# Reading a Nanobody Interface on ATP Synthase Subunit Delta, Edit by Edit

## The target and its site

The target is the bacterial ATP synthase subunit delta, which helps hold the enzyme's catalytic head to its membrane part. The sequence used here may be only one domain of it.

Target sequence: MKKITAKQYATSLYQAIKEAEGDEQKQKIRNFLEVVKKRKDLKLLKKIFISFTEVYQKEEGILKAEVTFSRDLNSKIKEEVKNWLKDYTGRTATVEEKIDESILGGVIVKFEDTILDASLKNSLKRLQSSLLK

The site is a helical surface. Its middle is greasy, with I17, I29, L33, L42, L45, F49, F52 and Y56, while K26, R30, K37 and K46 add positive charge and E34 and E60 negative charge.

The binder is a nanobody, a single antibody domain that reaches its target mainly through three loops, CDR1 to CDR3. Residues are numbered sequentially along each chain.

Starting binder sequence: EVQLVESGGGLVQTGGSLRLSCTASGSISSFFNIGWYRQVPGTQYELVAGIIGEGYTFYEDSVKGRFTISRDNAKNTLYLQMNSLKPEDTGMYYCAGFSLSRGSRSWGQGTQVTVSS

Here is the predicted structure of the unmutated complex.
């Protein structure tokens, strides 16, 4: 039997489901797991699980954003930044929080090679209406 | 967003048992995969056990035969039965699930497990 690596399984799973939704997606996942079982590779499931998450996020272009506040974030502000990033970039964002009291107020959003530095009162409006990068 | 809340942690003697629960605010079966992670402060998170698809399970080698993961879709609850506990099992235990629709992992707040010698 030809040996298949966890990464090869993960990549194959991603290719099978990337355009599928709902019940079709569930069926393709079911079929994939049956193939892994028939090939007697269920021992690789942990590695496949880890590899697939990485492949999925990379291929779907999930944006990793670092958000710095002068004080503790609340969940409302965090969600507003995620929504703005999705509207602005068209991509789902994962937010990493930082607290830096030295910025005196407002928010700094870093993603890829972009830095948006804004005061608290107008920060969300300026982020929503962001000028060309 | 589906919220996850862990419970069932505590202090137990070596050789003892604990059952962790993770209750979801929505359908727990909507996750592509869901599992338990643990962390000793100052260390990396370790994936302890997981469920993928319709019920395929996997475990970290150090817990195989001692821990059992299970899921009750009707109660939207994930469980981790931990038997024959060792001091090395001490840590903060987190429930986490990966949602394909959101492209991200949802995490609970954690529950502390402490195993004394």
């Amino acid at each position: 039997m030809k040996k298949i690596t966890a990464k090869q399984y993960a990549t194959s799973l991603y290719q099978a489901i990337k355009e599928a939704e709902g019940d079709e997606q569930k069926q393709k996942i079911r079929n994939f797991l049956e193939v892994v079982k028939k090939r007697k590779d269920l021992k690789l499931l942990k590695k496949i699980f880890i590899s697939f998450t990485e492949v999925y996020q990379k291929e779907e272009g999930i944006l990793k954003a670092e958000v710095t506040f002068s004080r503790d974030l609340n969940s409302k502000i965090k969600e507003e930044v995620k929504n703005w990033l999705k509207d602005y970039t068209g991509r789902t964002a994962t937010v990493e929080e930082k607290i830096d009291e030295s910025i005196l107020g407002g928010v700094i959003v870093k993603f890829e090679d972009t830095i948006l530095d804004a005061s608290l009162k107008n920060s969300l409006k300026r982020l929503q209406s962001s000028l060309l990068k | 967003e589906v919220q996850l809340v862990e419970s069932g942690g505590g202090l137990v003697q070596t050789g003892g048992s604990l059952r962790l629960s993770c209750t979801a605010s929505g359908s727990i079966s909507s996750f592509f995969n869901i599992g338990w992670y643990r962390q000793v402060p100052g260390t990396q998170y370790e994936l302890v056990a997981g469920i993928i698809g319709e019920g395929y399970t996997f475990y970290e080698d150090s817990v195989k035969g001692r821990f059992t993961i299970s899921r009750d879709n009707a109660k939207n609850t994930l469980y981790l039965q931990m038997n024959s506990l060792k001091p090395e099992d001490t840590g903060m235990y987190y429930c986490a699930g990966f949602s394909l629709s959101r492209g991200s992992r949802s995490w609970g707040q954690g529950t502390q497990v402490t195993v004394s010698s």

In the starting model, binder F32 (CDR1) sat against target L13, I29 and F52, and binder N33 against F49. In CDR2, E54 formed a salt bridge with target R30, Y56 lay among L33, K37, L42 and L45, and F58 covered L45, K46 and F49. In CDR3, F98 met target Y56, and L100 filled a spot lined by I17, Q25, F52 and Y56. Framework residue E60 paired with target K46.

Structures and verdicts alike are computed: each binding call rests on how well a predicted interface scored, not on a measurement. Every trial edited the best design so far, called the parent.

## Trial 1: F58T and L100M

With F58T in CDR2 and L100M in CDR3, predicted binding was much weaker, so the parent stayed as it was. F58 had covered target L45, K46 and F49, while L100 had nestled among I17, Q25, F52 and Y56 and made a backbone H-bond to Y56. The model gave no trustworthy placement for the variant, so its new contacts can't be read. Threonine is smaller and more polar than phenylalanine, which may have left L45 and F49 poorly covered, but the two edits were not separated.

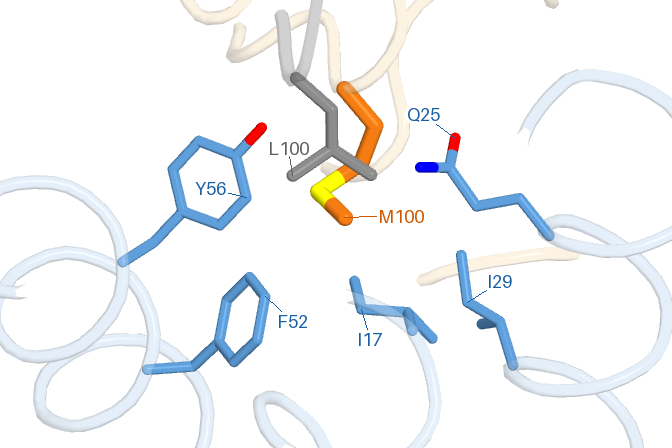
L100M, with the old side chain in gray, the new one in orange and target residues I17, Q25, I29, F52 and Y56 in blue, laid onto the earlier pose. Here and below, any dashes link polar atoms that lie close in one sampled model; some don't hold up in repeat predictions, and the text doesn't count them.

## Trial 2: G53W and Y56F

G53W and Y56F, both in CDR2, were together predicted to bind worse, and neither was kept. G53 had only grazed target I29 and L33. Binder Y56 had packed among L33, K37, L42 and L45, with an H-bond to E34 that phenylalanine, lacking the hydroxyl, cannot make. The variant's pose was too uncertain to show what replaced these contacts. Tryptophan's bulk where glycine had been is one possible cause, though the pair leaves this open.

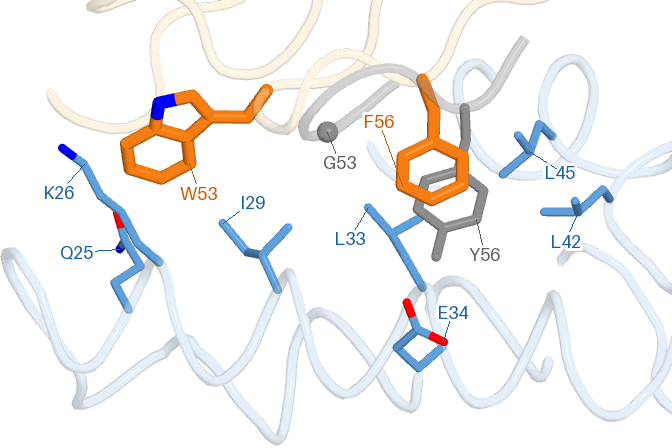
Y56F and G53W beside target Q25, K26, I29, L33, E34, L42 and L45.

## Trial 3: N33R

N33R, a single edit in CDR1, was predicted to be very harmful, and the parent was unchanged. N33 had rested against target F49. No reliable pose emerged for R33, but the edit stood alone, so the predicted loss belongs to it. A long, charged side chain is probably a poor match for the aromatic face of F49.

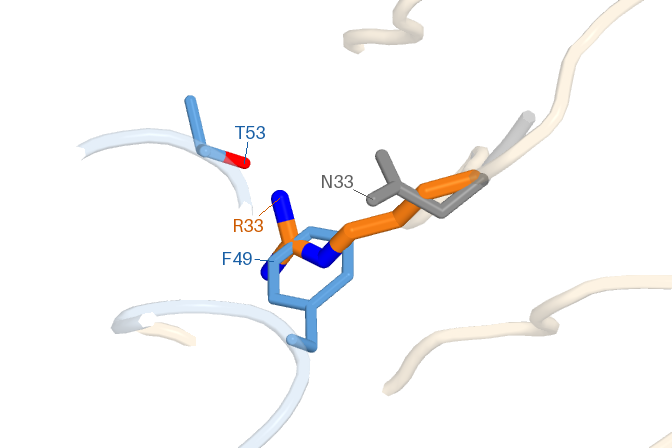
N33R laid onto the earlier pose, near target F49 and T53.

## Trial 4: F58D and F98W

Predicted binding was reduced by the pair F58D (CDR2) and F98W (CDR3), and the parent held. F58 had sat on target L45, K46 and F49, and F98 on target Y56. Once more the modelled placement was too unsure to interpret. Aspartate could in principle attract K46, but its charge probably sits badly against L45 and F49. What F98W contributed is unknown.

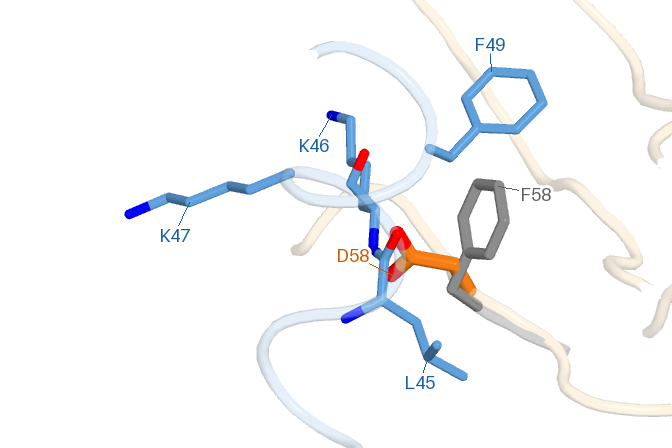
F58D laid onto the earlier pose, near target L45, K46, K47 and F49.

## Trial 5: F32M and R102Q

F32M in CDR1 and R102Q in CDR3 were together predicted to bind better, and both were carried forward. M32 still packed on target L13 and F52 but no longer on I29. R102 had only brushed T92, and Q102 made no steady contact. The whole pose shifted: L47 gained a backbone H-bond to K46, I52 reached F49 and F98 reached F52, while E54 stopped packing on R30. The gain may come from this resettling, since the edited positions themselves gained no contacts.

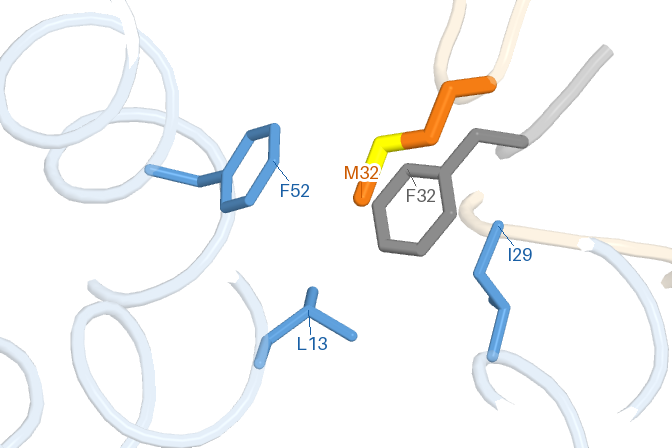
F32M beside target L13, I29 and F52.

## Trial 6: N33A

N33A, again a single edit, gave stronger predicted binding and joined the parent. A33 kept the contact with target F49 that N33 had made. Alanine is small and nonpolar, so it probably suits an aromatic neighbor better than asparagine's polar group or the charged arginine of trial 3. Nearby contacts rearranged: M32 regained I29 and F98 moved from F52 to F49, but I52 lost L45 and F49.

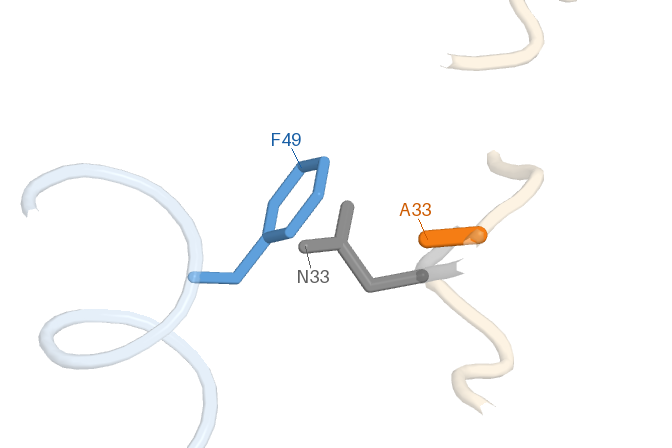
N33A against target F49.

## Trial 7: L100G and G103D

L100G and G103D, both in CDR3, were predicted to bind far more weakly, and the parent stood. L100 had packed on target I17, F52 and Y56 and made a backbone H-bond to Y56; G100 merely grazed Q25. G103 had made a backbone H-bond to Q57, which was lost, leaving D103 lightly touching Y56. The pose shifted, and a new backbone H-bond from S101 to Y56 did not rescue the prediction. Glycine has no side chain to fill the greasy spot, a likely part of the loss, though G103D may share the blame.

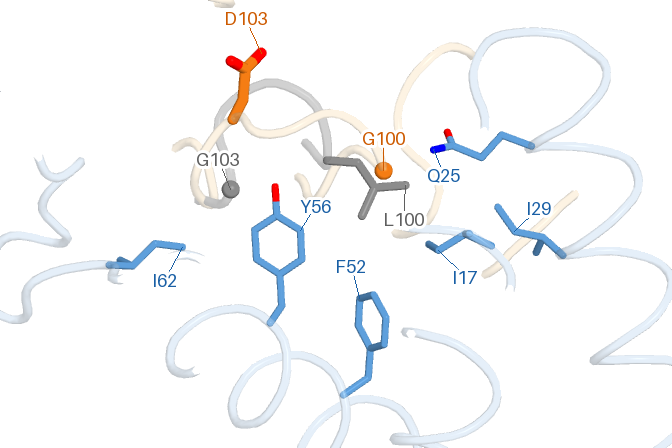
L100G and G103D beside target I17, Q25, I29, F52, Y56 and I62.

## Trial 8: S29Y and S104D

With S29Y in CDR1 and S104D in CDR3, predicted binding was essentially unchanged, and neither edit was adopted. Position 29 lightly touched target K26 before and after, and position 104 packed on T94 in both models. The unchanged contacts fit the flat result, although two small opposing effects could also cancel.

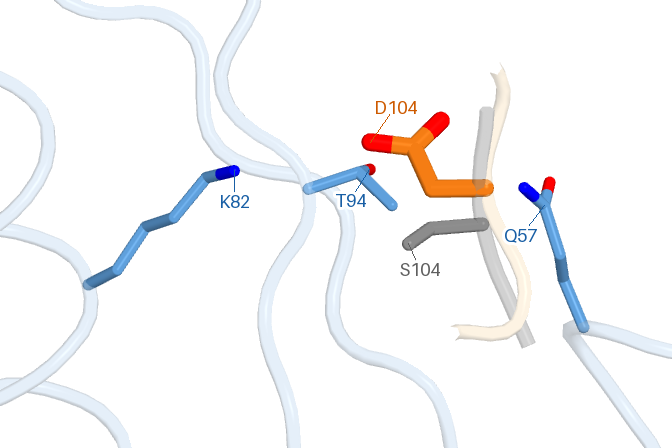
S104D near target Q57, K82 and T94.

## Trial 9: G53L and R105H

Predicted binding was improved by G53L (CDR2) together with R105H (CDR3), and both became part of the parent. G53 had barely met target I29 and L33; L53 packed on K26 and I29. R105 gave up an H-bond to T53, and H105 only skimmed F49 and T53. Leucine brings a nonpolar side chain to I29, a plausible source of the gain, but R105H was not tested apart. Elsewhere, S29 gained a backbone H-bond to K26 and L100 reached Q25, while M32 lost I29 and binder Y56 lost K37 and L45.

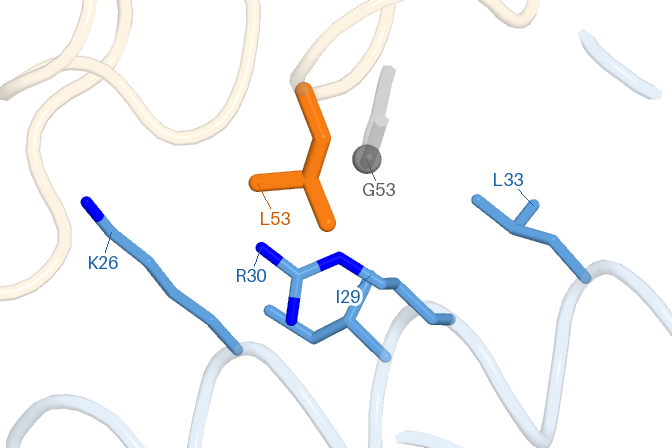
G53L beside target K26, I29, R30 and L33.

## Trial 10: F98I and Q102T

F98I and Q102T, two CDR3 edits, were predicted to be strongly harmful, and the parent did not change. F98 had packed on target F49, T53 and Y56, whereas Q102 had only skirted I62 and T92. The variant's pose could not be trusted. Isoleucine is smaller than phenylalanine and has no aromatic ring, so it may cover those residues less well. Q102T remains a possible contributor.

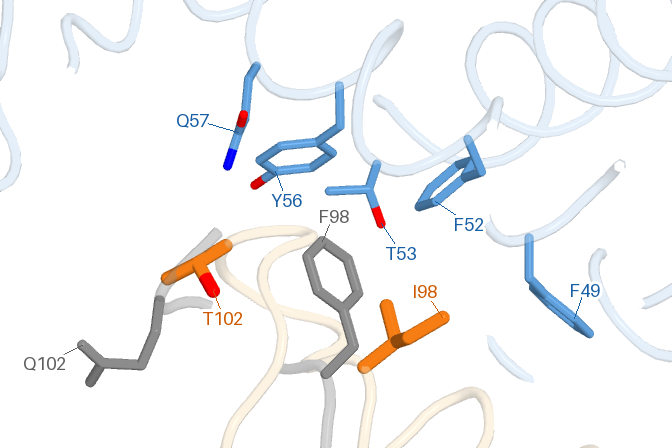
F98I and Q102T near target F49, F52, T53, Y56 and Q57.

## Trial 11: I52W and Y56K

I52W and Y56K, both in CDR2, were predicted to bind much worse, and both were dropped. In the parent, I52 packed on target L33 and L45, and binder Y56 packed on L33 with an H-bond to E34. The model now put the binder elsewhere on the target, with W52 on G105, G106 and L120 and K56 on I77. Lysine's charge is probably a poor match for greasy L33, but either edit could have upset the original pose.

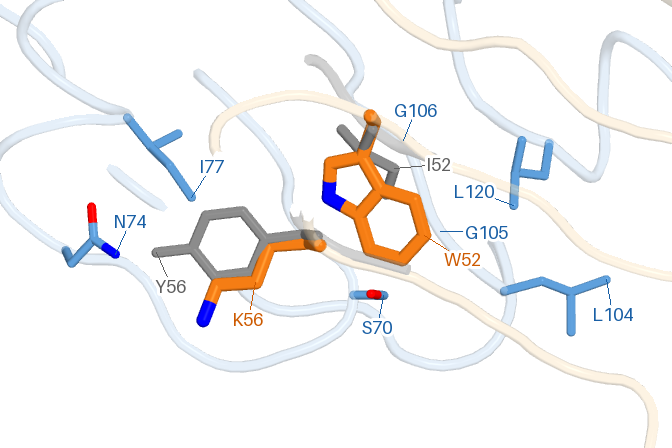
I52W and Y56K in the new pose, with the old binder laid on, near target S70, N74, I77, L104, G105, G106 and L120.

## Trial 12: I52F and F58Y

Predicted binding was far weaker with I52F and F58Y in CDR2, leaving the parent in place. F52 kept target L45 and gained F49 but lost L33. Y58 kept only K46, giving up L45 and F49. The backbone H-bond from L47 to K46 also vanished, though H105 now packed on F49. Tyrosine's added hydroxyl makes it more polar than phenylalanine, perhaps a poorer fit between L45 and F49. The pair cannot say which edit mattered more.

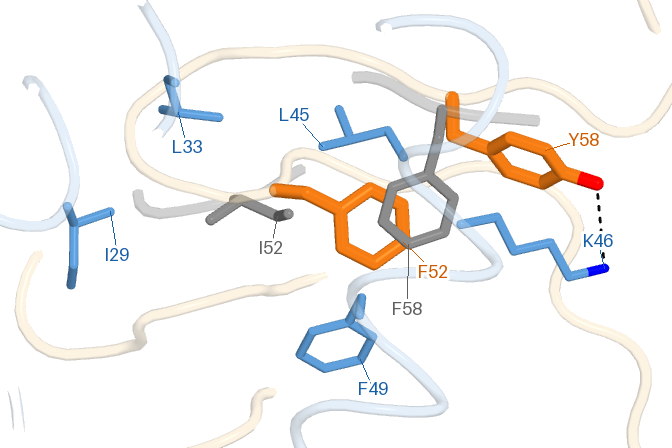
I52F and F58Y beside target I29, L33, L45, K46 and F49.

## Trial 13: Y56W and G103A

Y56W (CDR2) and G103A (CDR3) were together predicted to bind more tightly, and both were kept. Binder Y56 had packed on target L33 with an H-bond to E34; W56 packed on L33, E34, K37 and L42 without that H-bond. A103 kept the backbone H-bond to Q57 and added packing on target Y56. M32, I52 and F98 also gained contacts, with I29, F49 and Q57 respectively. Tryptophan's larger aromatic surface may explain part of the gain, but the credit is shared.

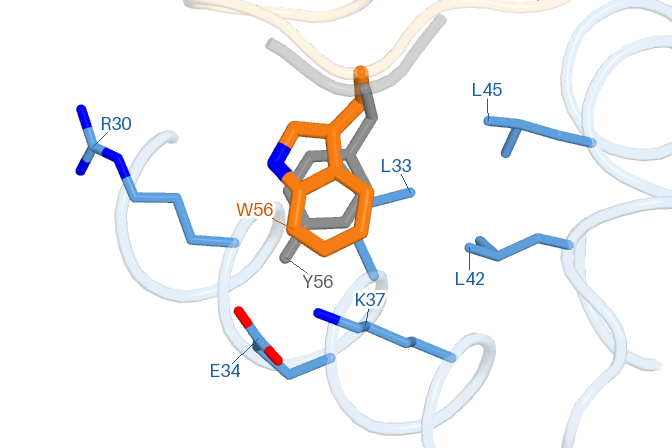
Y56W beside target R30, L33, E34, K37, L42 and L45.

## Trial 14: F58Q and L100Y

F58Q in CDR2 with L100Y in CDR3 was predicted to bind far worse, so the parent remained. F58 had covered target L45, K46 and F49; L100 had filled the spot by I17, F52 and Y56, with its backbone H-bond to Y56. The new placement was not dependable. Glutamine's polar side chain is likely a weak substitute for phenylalanine beside L45 and F49, while the share due to L100Y is unknown.

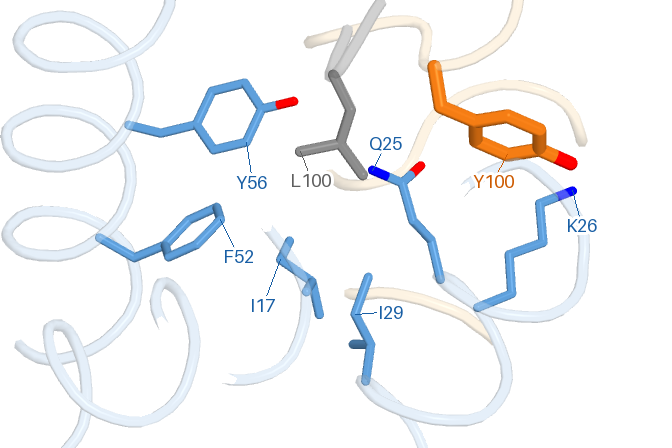
L100Y laid onto the earlier pose, near target I17, Q25, K26, I29, F52 and Y56.

## Trial 15: I52W and A103D

I52W (CDR2) and A103D (CDR3) together reduced predicted binding, and neither was carried on. W52 looked busy: it packed on target L13, L33, L45, I48 and F49, and its side chain made an H-bond to the backbone of L45. D103, however, lost its packing on Y56, and its backbone H-bond moved from Q57 to Y56. As the pose shifted, F98 let go of F49, T53 and Q57. That loss may have outweighed the gains, which included M32 on L13, Y37 on F49 and W56 on L45.

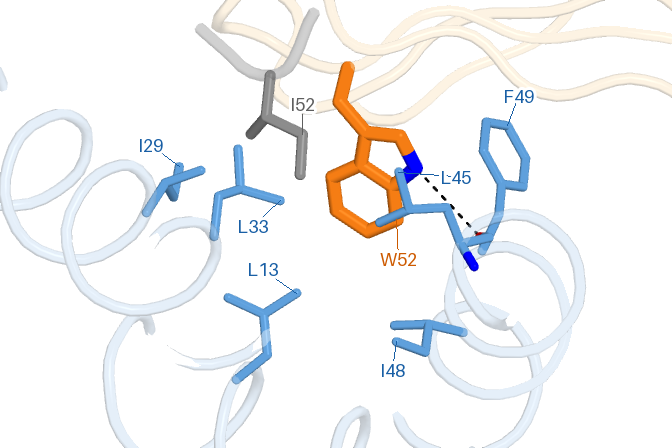
I52W beside target L13, I29, L33, L45, I48 and F49.

## Trial 16: S29T

S29T, a lone CDR1 edit, left predicted binding about the same, and the parent kept its serine. Both S29 and T29 made a backbone H-bond to target K26. Because the backbone makes that bond, a modest side-chain change could well leave it intact.

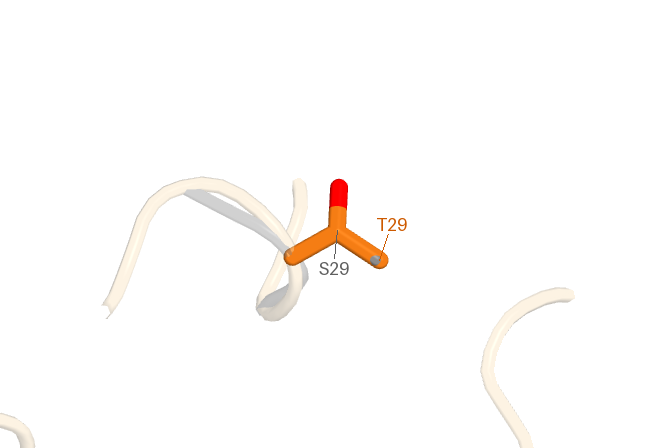
S29T in the new pose with the old binder laid on; no target residue is close enough to be drawn.

## Trial 17: E54L and F98L

E54L (CDR2) and F98L (CDR3) were predicted to be very harmful together, and the parent was retained. E54 had held a salt bridge with target R30, and F98 had packed on F49, T53, Y56 and Q57. The variant's pose was not clear enough to read. Leucine has no charge with which to pair with R30, a likely cost, but the loss of F98 could matter as much.

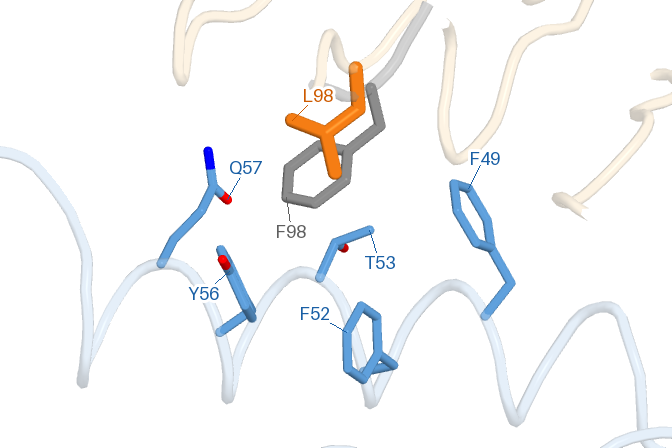
F98L laid onto the earlier pose, near target F49, F52, T53, Y56 and Q57.

## The final design

The best design is the parent left by trial 13, carrying F32M, N33A, G53L, Y56W, R102Q, G103A and R105H. It is predicted to bind far more tightly than the start, through a confidently modelled interface.

Final binder sequence: EVQLVESGGGLVQTGGSLRLSCTASGSISSFMAIGWYRQVPGTQYELVAGIILEGWTFYEDSVKGRFTISRDNAKNTLYLQMNSLKPEDTGMYYCAGFSLSQASHSWGQGTQVTVSS

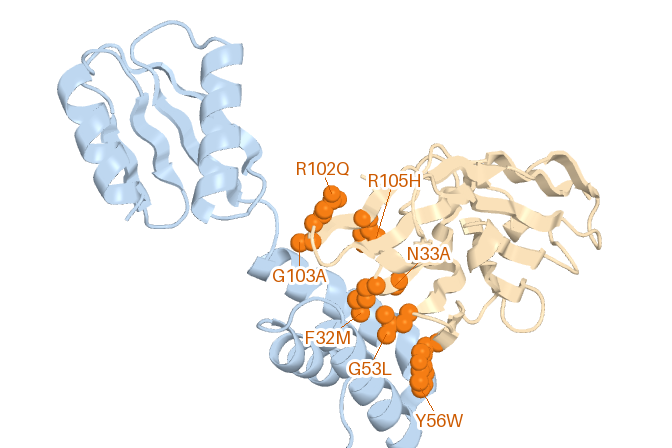
The whole final complex, target pale blue and binder pale orange, with side chains that differ from the start as orange spheres.

## What this target wants from a binder

The predictions favor a greasy, well-fitted core with charges at its edge. Position 33 gives the clearest lesson, since both of its edits were tested alone: small, nonpolar alanine is favored against target F49, and arginine is strongly disfavored.

Position 58 favors phenylalanine over L45, K46 and F49. Threonine, aspartate, tyrosine and glutamine all appeared in weaker designs, though always with a second edit. The same caution applies to L100, where methionine, glycine and tyrosine fared badly, and to F98, where tryptophan, isoleucine and leucine did. Keeping leucine at 100 and phenylalanine at 98 is the safer choice.

At position 56, a broad aromatic side chain looks best: tryptophan came with a gain, while phenylalanine and lysine came with losses. At 52, isoleucine is worth keeping, since the pairs containing tryptophan or phenylalanine did worse, even when new contacts formed. At 53, leucine arrived with a gain and tryptophan with a loss, so moderate size seems preferable.

Methionine at 32 and alanine at 103 came with improvements, while both pairs with aspartate at 103 were worse. For charge, E54 facing R30 and E60 facing K46 are sensible to keep; E54 was challenged only alongside F98, and E60 never. Position 29 tolerated change, and so, as far as one paired trial shows, did 104. Above all, avoid putting polar or charged side chains against the greasy core, and don't assume that more contacts at one position mean a better interface overall.